Mutating an antibody Fv against a Leptospira protein

The target was an immunity protein 63 domain-containing protein from Leptospira.

Target sequence: MKPNTIISQVKKKLQELNVSISISSNLEEEGLCVDKDFWGYYHFKYIERGKASTDRKTKDPNDIFYWLYQSATFENACKYELIHRIEKQDFRRILFEKQLSLLKSIGIEYYERRKKEISDTLVNYPYSDSV

Starting heavy chain (HC) and light chain (LC), each numbered sequentially: VH: EVKLEESGGGLVQPGGSMKLSCAASGFFIGLFRMDWVRQSPEKGLEWVAEIRTFNRVIAIHYAESVKGRFTVSRDDSKSSVYLQMNSLRAEDTGIYYCSGLLYSYWGQGTLVTVSA VL: QVVLTQSPGIMSASPGEKVTITCSASSSADEMYWFQQKPGTSPKLWIYSVSNLVSGVPARFRGSGSGTSYSLTISRMEAEDAATYYCQQSSSSTRTFGGGTKLEIK

A model of the two together, with the target as the first chain:
């Protein structure tokens, strides 16, 4: 699957939820970038001044779909939490709940994958509400 | 409880170097954008730099006034963000804040004075 | 780089007065944030993405604008609103603050 096809599908789906993302397949544009190399690996990276500081690669296009959806919904959920913050409650409760709701609307496979990641995070960094 | 605490400020001569630290507690900094913002009487608030992550891919941006002289880094195991400042100038004098969680949390700031 | 010009630099208002602080951008901005700062304290995010009040900000505050012209409005000044207010714009990879507006109570 070509990177532009992935990007187009992701943007269309996020637009249905009023969630935006800035991504391209053009290495000359600054920002999130997805491209595919000669060996068939997809590269998920951030371009600044024509260079990527870090790069995640995979042969599975489903990883690229997930990383894009996860990144966009996470940012949206942070903004949501900012105006719905509950005093003396760990801010991550509202944030994670909102992100999972958005991902479930996109696809159950993304919801389940993120739910697992959140569960793993909470083992090492459990919620801590203030009194 | 979310807390940010800056340290490492002080007096330094022009052309010198200094490294600031921002210790975070109450959340995992590796998932969130962290910013350095400075303040002086002459310029007010001035954004200095950001470090953020998109699924382990790191984005770092600098204000034009500090590009090439300042470097942001992050150590997730120490829950800390750093600002390495080189080739310091008098106009870099100010209180340096770290900020996170979409600017909803700020440290108390650390004073940097660049003077001969 | 986008330059933000706040107006006025300093102003006073009596309790109950409507207050408007403006922020003009040298080129079109998509995102505008507002910060409140009182002496001896760190800045506080007050309004994000032009018009969204941060949790806990009194409903008398309102943000508005688009393109190059933005404002923060207080419908009825209260003593606790005396502070310095900063606008901040965000473009793709840069952020800039306005010079600030010091709002005093009469």
């Amino acid at each position: 699957m070509k990177p532009n096809t992935i990007i187009s599908q992701v943007k269309k789906k996020l637009q249905e939820l009023n969630v935006s993302i800035s991504i391209s397949s053009n290495l000359e544009e600054e920002g999130l970038c997805v491209d595919k190399d000669f060996w068939g690996y997809y590269h998920f990276k951030y371009i600044e001044r024509g260079k990527a500081s870090t790069d995640r690669k995979t042969k599975d296009p489903n990883d690229i779909f997930y990383w894009l959806y996860q990144s966009a919904t996470f940012e949206n959920a942070c903004k949501y939490e900012l105006i719905h913050r509950i005093e003396k409650q760990d801010f991550r409760r509202i944030l994670f709940e909102k992100q999972l709701s958005l991902l479930k609307s996109i696809g159950i496979e993304y919801y389940e994958r993120r739910k697992k990641e959140i569960s793993d995070t909470l083992v090492n960094y459990p919620y801590s509400d203030s009194v | 409880e979310v807390k940010l605490e800056e340290s490492g400020g002080g007096l330094v001569q022009p052309g010198g170097s200094m490294k600031l630290s921002c210790a975070a507690s109450g959340f995992f900094i590796g998932l969130f954008r962290m910013d350095w913002v400075r303040q002086s009487p002459e310029k007010g608030l001035e954004w200095v730099a950001e470090i953020r992550t998109f699924n382990r891919v790191i984005a770092i941006h600098y204000a034009e006034s500090v590009k090439g002289r300042f470097t942001v880094s992050r150590d997730d195991s120490k829950s800390s963000v750093y600002l390495q400042m080189n080739s310091l100038r008098a106009e870099d004098t100010g209180i340096y804040y770290c900020s996170g969680l979409l600017y909803s949390y700020w440290g108390q700031g650390t004073l940097v004075t660049v003077s001969a | 780089q986008v330059v933000l010009t706040q107006s006025p630099g300093i102003m006073s208002a009596s309790p109950g007065e409507k207050v408007t602080i403006t922020c003009s951008a040298s080129s079109s901005a998509d995102e505008m944030y507002w910060f409140q700062q009182k002496p001896g304290t760190s800045p506080k995010l007050w309004i994000y993405s032009v018009s969204n009040l941060v949790s806990g900000v009194p409903a008398r505050f309102r943000g508005s604008g688009s393109g190059t012209s933005y404002s923060l409005t207080i419908s009825r000044m209260e003593a606790e609103d005396a502070a310095t207010y900063y606008c901040q714009q965000s473009s793709s990879s840069t952020r800039t603050f306005g010079g600030g507006t010091k709002l005093e109570i009469k």

All structures and binding outcomes here were predicted by computation, not measured.

The first variant combined HC Phe27→Gln + LC Val54→Thr. The phenylalanine had rested against target Phe91, and the valine against target Leu82. This variant was predicted to stick to the target as well as the parent sequence, the best design so far. HC Gln27 lay against target Tyr125 instead, and LC Thr54 only grazed Leu82. HC Tyr105 met target Phe91, perhaps compensating. Neither mutation was kept, since only improvements were carried forward.

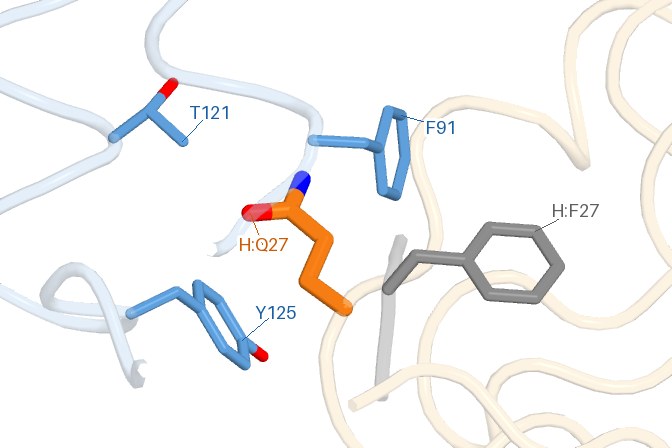
HC Phe27→Gln near target Phe91 and Tyr125, with the old side chain gray, the new one orange and target residues blue. Throughout, dashed lines are the polar contacts of just the one model drawn; the text goes by what most predictions agree on, which may be fewer bonds.

In HC Val57→Met + HC Ser104→Glu, the valine had nestled among target Phe44, Lys45, Tyr46 and Arg56, while the serine had hydrogen-bonded to target Arg85. The pair was predicted to hinder binding severely. No reliable complex emerged. The longer methionine may have crowded its site, but either mutation could have been responsible.

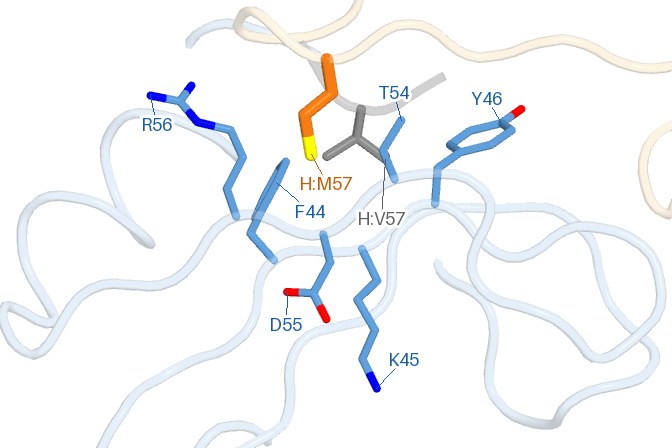
HC Val57→Met with target Phe44, Lys45, Tyr46 and Arg56.

Next came HC Phe54→Ile + HC Ile58→Leu. The phenylalanine had touched target Leu32, Phe44 and Tyr46, and the isoleucine's backbone had hydrogen-bonded to target Ser53 and Thr54. Against the parent sequence, the variant likely tied on predicted binding. HC Ile54 reached the same partners, suggesting that an aliphatic group could replace the ring, and HC Leu58 retained the backbone bond to Thr54, though not to Ser53.

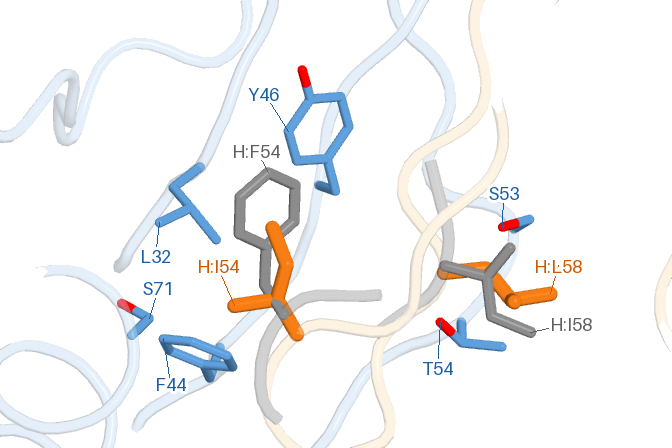
HC Phe54→Ile + HC Ile58→Leu with target Leu32, Phe44, Tyr46 and Thr54.

HC Phe27→Asp + LC Tyr48→Arg replaced the ring on target Phe91 and a tyrosine spanning target Lys79, Leu82 and Ile83. Per the model, this probably did not alter affinity. HC Asp27 formed a salt bridge with target Arg92, while LC Arg48 preserved the packing but lost the tyrosine's hydrogen bond to the Lys79 backbone. Gains and losses may have cancelled.

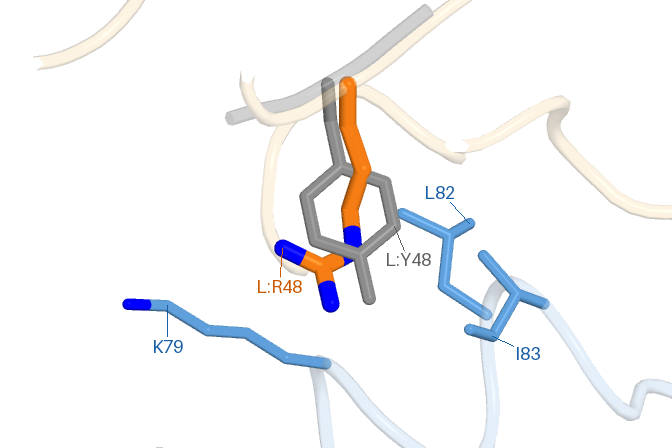
LC Tyr48→Arg with target Lys79, Leu82 and Ile83.

In HC Arg56→Gly + HC Ala59→Gln, the arginine had lain against the like-charged target Arg56, and the alanine against target Tyr46. With these swapped in, the Fv ended up a much weaker predicted binder. HC Gly56 made little contact, and although HC Gln59 still met Tyr46, HC Phe54 no longer did. Glycine's flexibility or glutamine's bulk may have unsettled the loop, outweighing any relief of charge repulsion.

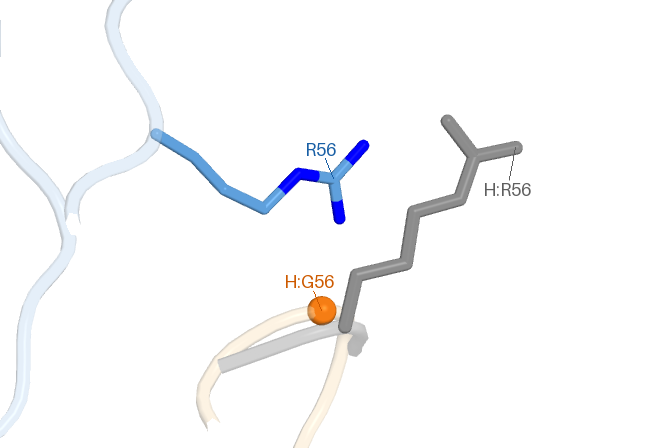
HC Arg56→Gly with target Arg56.

Another variant carried HC Asn55→Ser + LC Ser93→Thr. The asparagine had hydrogen-bonded to target Arg56, Trp67, Gln70 and Ser71, whereas the serine had only brushed target Glu30. With these mutations, the Fv was predicted to grip the target better, and both entered the parent sequence. HC Ser55 maintained the network and added a backbone hydrogen bond to Ser71, while LC Thr93 scarcely reached target Tyr46. A better fit of the smaller polar residue at HC 55 seemed plausible, although neither mutation was tested alone.

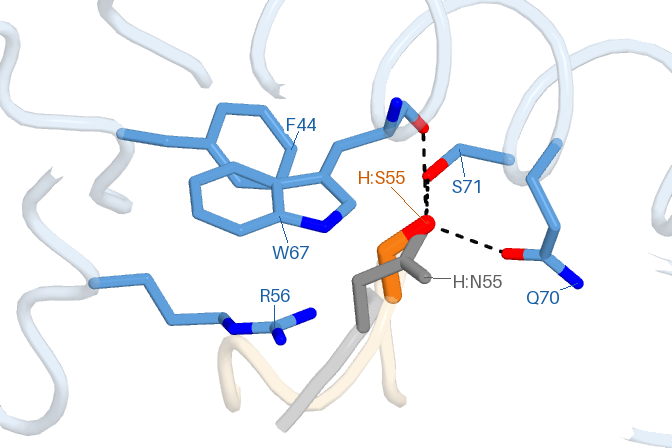
HC Asn55→Ser with target Arg56, Trp67, Gln70 and Ser71.

HC Phe32→Tyr + HC Leu101→Val altered neighbors of target Phe91; the phenylalanine had also touched target Phe74, Cys78 and Leu95. The variant was predicted to stick better than the parent sequence, and both mutations were kept. HC Tyr32 retained those partners except Leu95, and HC Val101 stayed on Phe91. The contacts did not explain the gain or reveal which mutation supplied it.

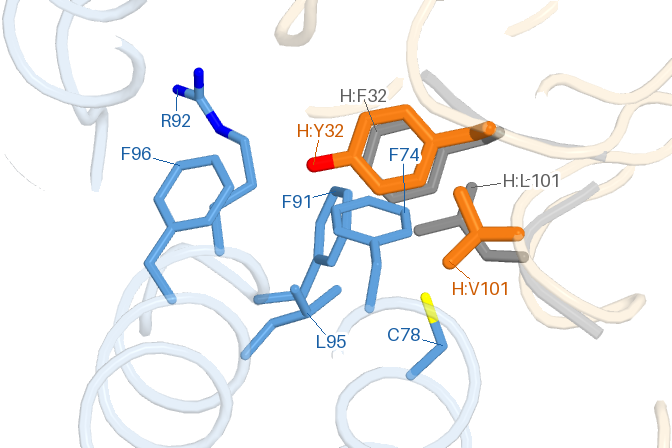
HC Phe32→Tyr + HC Leu101→Val with target Phe74, Cys78, Phe91 and Leu95.

HC Ala59→His changed only the alanine lying against target Tyr46. It greatly hindered computed binding, and the complex could not be modelled with confidence. Together with the earlier glutamine variant, this suggested room for little more than a methyl group.

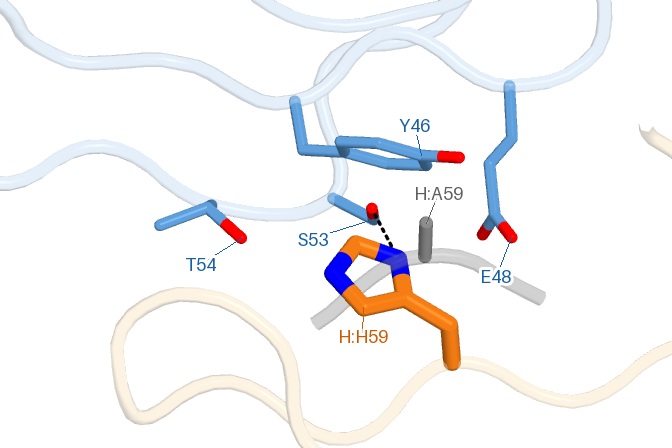
HC Ala59→His with target Tyr46, Glu48, Ser53 and Thr54.

LC Tyr48→Leu removed the tyrosine that hydrogen-bonded to the backbone of target Lys79 and covered Leu82 and Ile83. In the prediction, it likely tied with the parent sequence. Leucine touched the same residues without the bond. As with arginine, nonpolar contact along the side chain appeared sufficient.

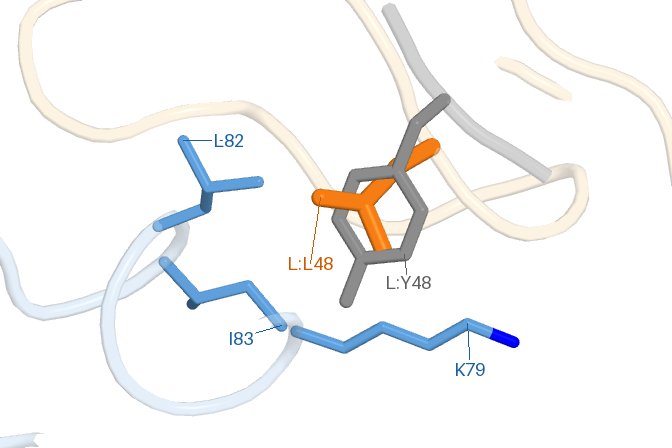
LC Tyr48→Leu with target Lys79, Leu82 and Ile83.

HC Ser55→Arg + HC Arg56→Leu replaced the serine bonded to target Arg56, Trp67, Gln70 and Ser71, and the arginine beside target Arg56. Per the model, the pair probably lowered affinity sharply. No dependable binding geometry was found. Arginine may have been too large for the serine's site, although the loss of HC Arg56, shared with the earlier glycine variant, could also have mattered.

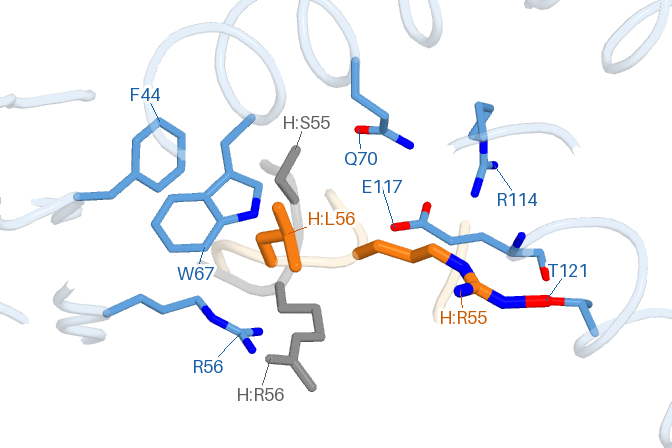
HC Ser55→Arg + HC Arg56→Leu with target Phe44, Arg56, Trp67 and Gln70.

HC Leu31→Asp put a charge where leucine had leaned on target Phe74. The Fv ended up a stronger predicted binder, and the mutation joined the parent sequence. The aspartate only skimmed target Phe74 and Thr121. Elsewhere, the HC Glu1 backbone gained a hydrogen bond to target Ser128, and HC Tyr105 lost its bond to target Arg85. These contacts offered no clear explanation, so the benefit may have been indirect.

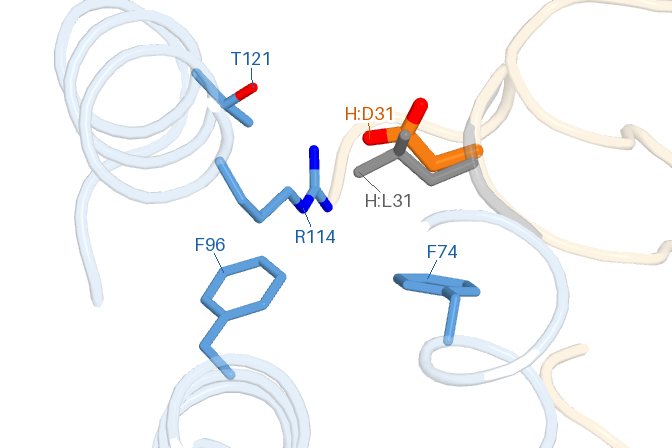
HC Leu31→Asp with target Phe74, Phe96, Arg114 and Thr121.

HC Phe54→Tyr added a hydroxyl to the ring contacting target Leu32 and Tyr46. With it, the Fv was expected to grip the target about the same. Tyrosine kept both partners, suggesting, as isoleucine had, that this patch accepted varied hydrophobic shapes.

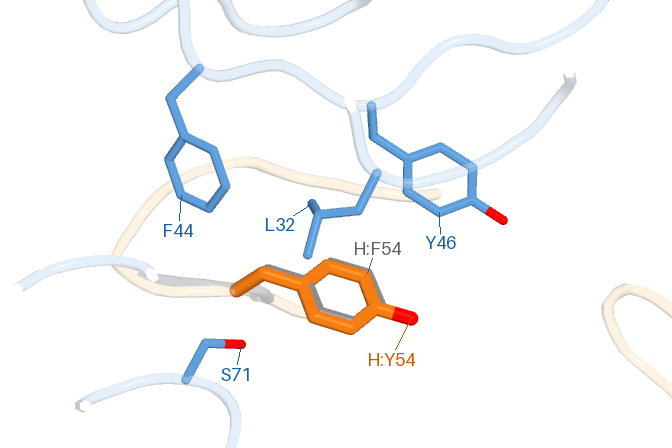
HC Phe54→Tyr with target Leu32, Phe44 and Tyr46.

In LC Ser55→Ala + LC Ser92→Glu, the first serine had hydrogen-bonded to the backbones of target Leu82 and Arg85, and the second had hardly reached target Tyr46. The variant was predicted to stick as well as the parent sequence. LC Ala55 lost the Arg85 bond but kept the backbone pairing with Leu82 and its packing against target Ile83 and Arg85, so the hydroxyl seemed dispensable. LC Glu92 remained peripheral.

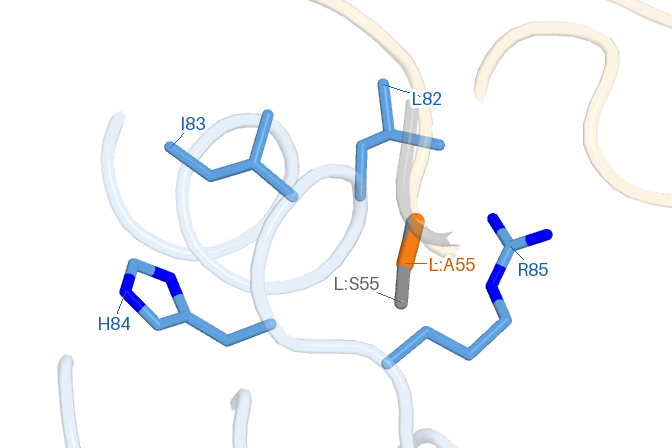
LC Ser55→Ala with target Leu82, Ile83 and Arg85.

LC Val50→Thr changed a residue with no persistent target contact. The mutation was neutral for predicted binding. The similarly shaped threonine also found no lasting partner, presumably because the position lay outside the interface.

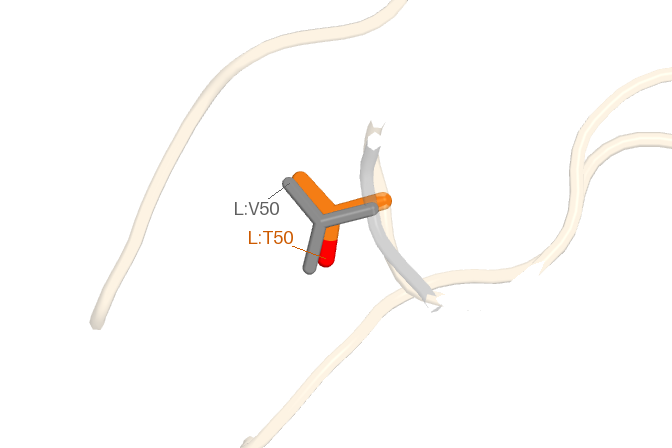
LC Val50→Thr, with no target residue near enough to draw.

LC Leu53→Ile altered a residue in glancing contact with target Ile83. Against the parent sequence, it likely tied on computed binding. Isoleucine touched Ile83 just as lightly, so moving the side chain's branch probably changed little.

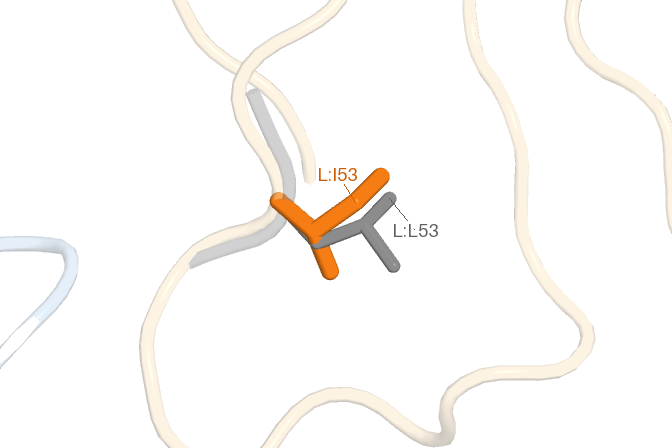
LC Leu53→Ile, with no target residue near enough to draw.

HC Tyr32→Ala + LC Ser55→Asn replaced the ring on target Phe74 and Phe91 and the serine against target Leu82, Ile83 and Arg85. Per the model, this probably lowered affinity greatly. HC Ala32 made no stable contact, and LC Asn55 held Arg85 but lost the Ile83 contact and the backbone pairing with Leu82. Removing the ring, enlarging the serine or both could have caused the decline.

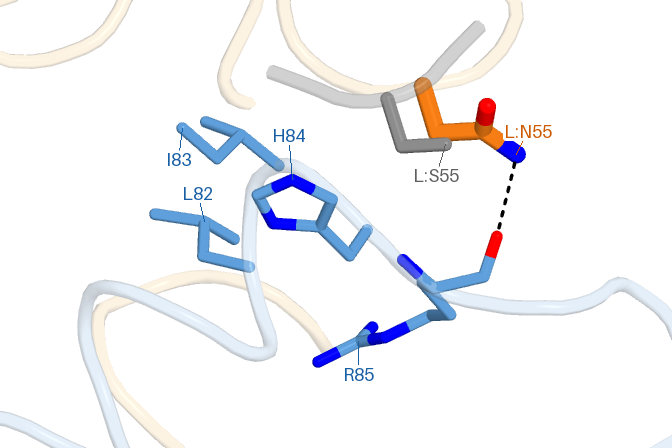
LC Ser55→Asn with target Leu82, Ile83 and Arg85.

The best design carried HC Leu31→Asp + HC Phe32→Tyr + HC Asn55→Ser + HC Leu101→Val + LC Ser93→Thr. It was predicted to bind far better than the starting Fv, with a confidently modelled interface.

Final sequence: VH: EVKLEESGGGLVQPGGSMKLSCAASGFFIGDYRMDWVRQSPEKGLEWVAEIRTFSRVIAIHYAESVKGRFTVSRDDSKSSVYLQMNSLRAEDTGIYYCSGVLYSYWGQGTLVTVSA VL: QVVLTQSPGIMSASPGEKVTITCSASSSADEMYWFQQKPGTSPKLWIYSVSNLVSGVPARFRGSGSGTSYSLTISRMEAEDAATYYCQQSSSTTRTFGGGTKLEIK

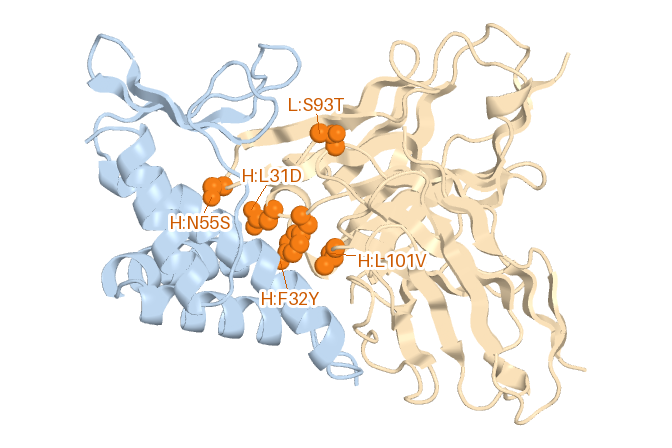
The final complex, with the target pale blue, the binder pale orange and side chains differing from the start as orange spheres.

For this target, the predictions favored a closely fitted second HC binding loop: a small hydrogen-bonding serine at HC 55 beside target Trp67, Gln70 and Ser71, and a hydrophobic group at HC 54, valine at HC 57 and alanine at HC 59 around target Tyr46. They also favored an aromatic ring at HC 32 against target Phe74 and Phe91, accompanied by valine at HC 101, and aspartate over leucine at HC 31. HC Arg52 supplied a salt bridge to target Glu75, although its importance was untested. Around target Leu82 and Ile83, varied side chains with nonpolar surface served at LC 48, and serine or alanine at LC 55. The clearest thing to avoid was bulk at HC 59. Paired mutations argued less directly against enlarging HC 55, HC 57 or LC 55, replacing HC Arg56, placing glutamate at HC 104, or removing the ring at HC 32.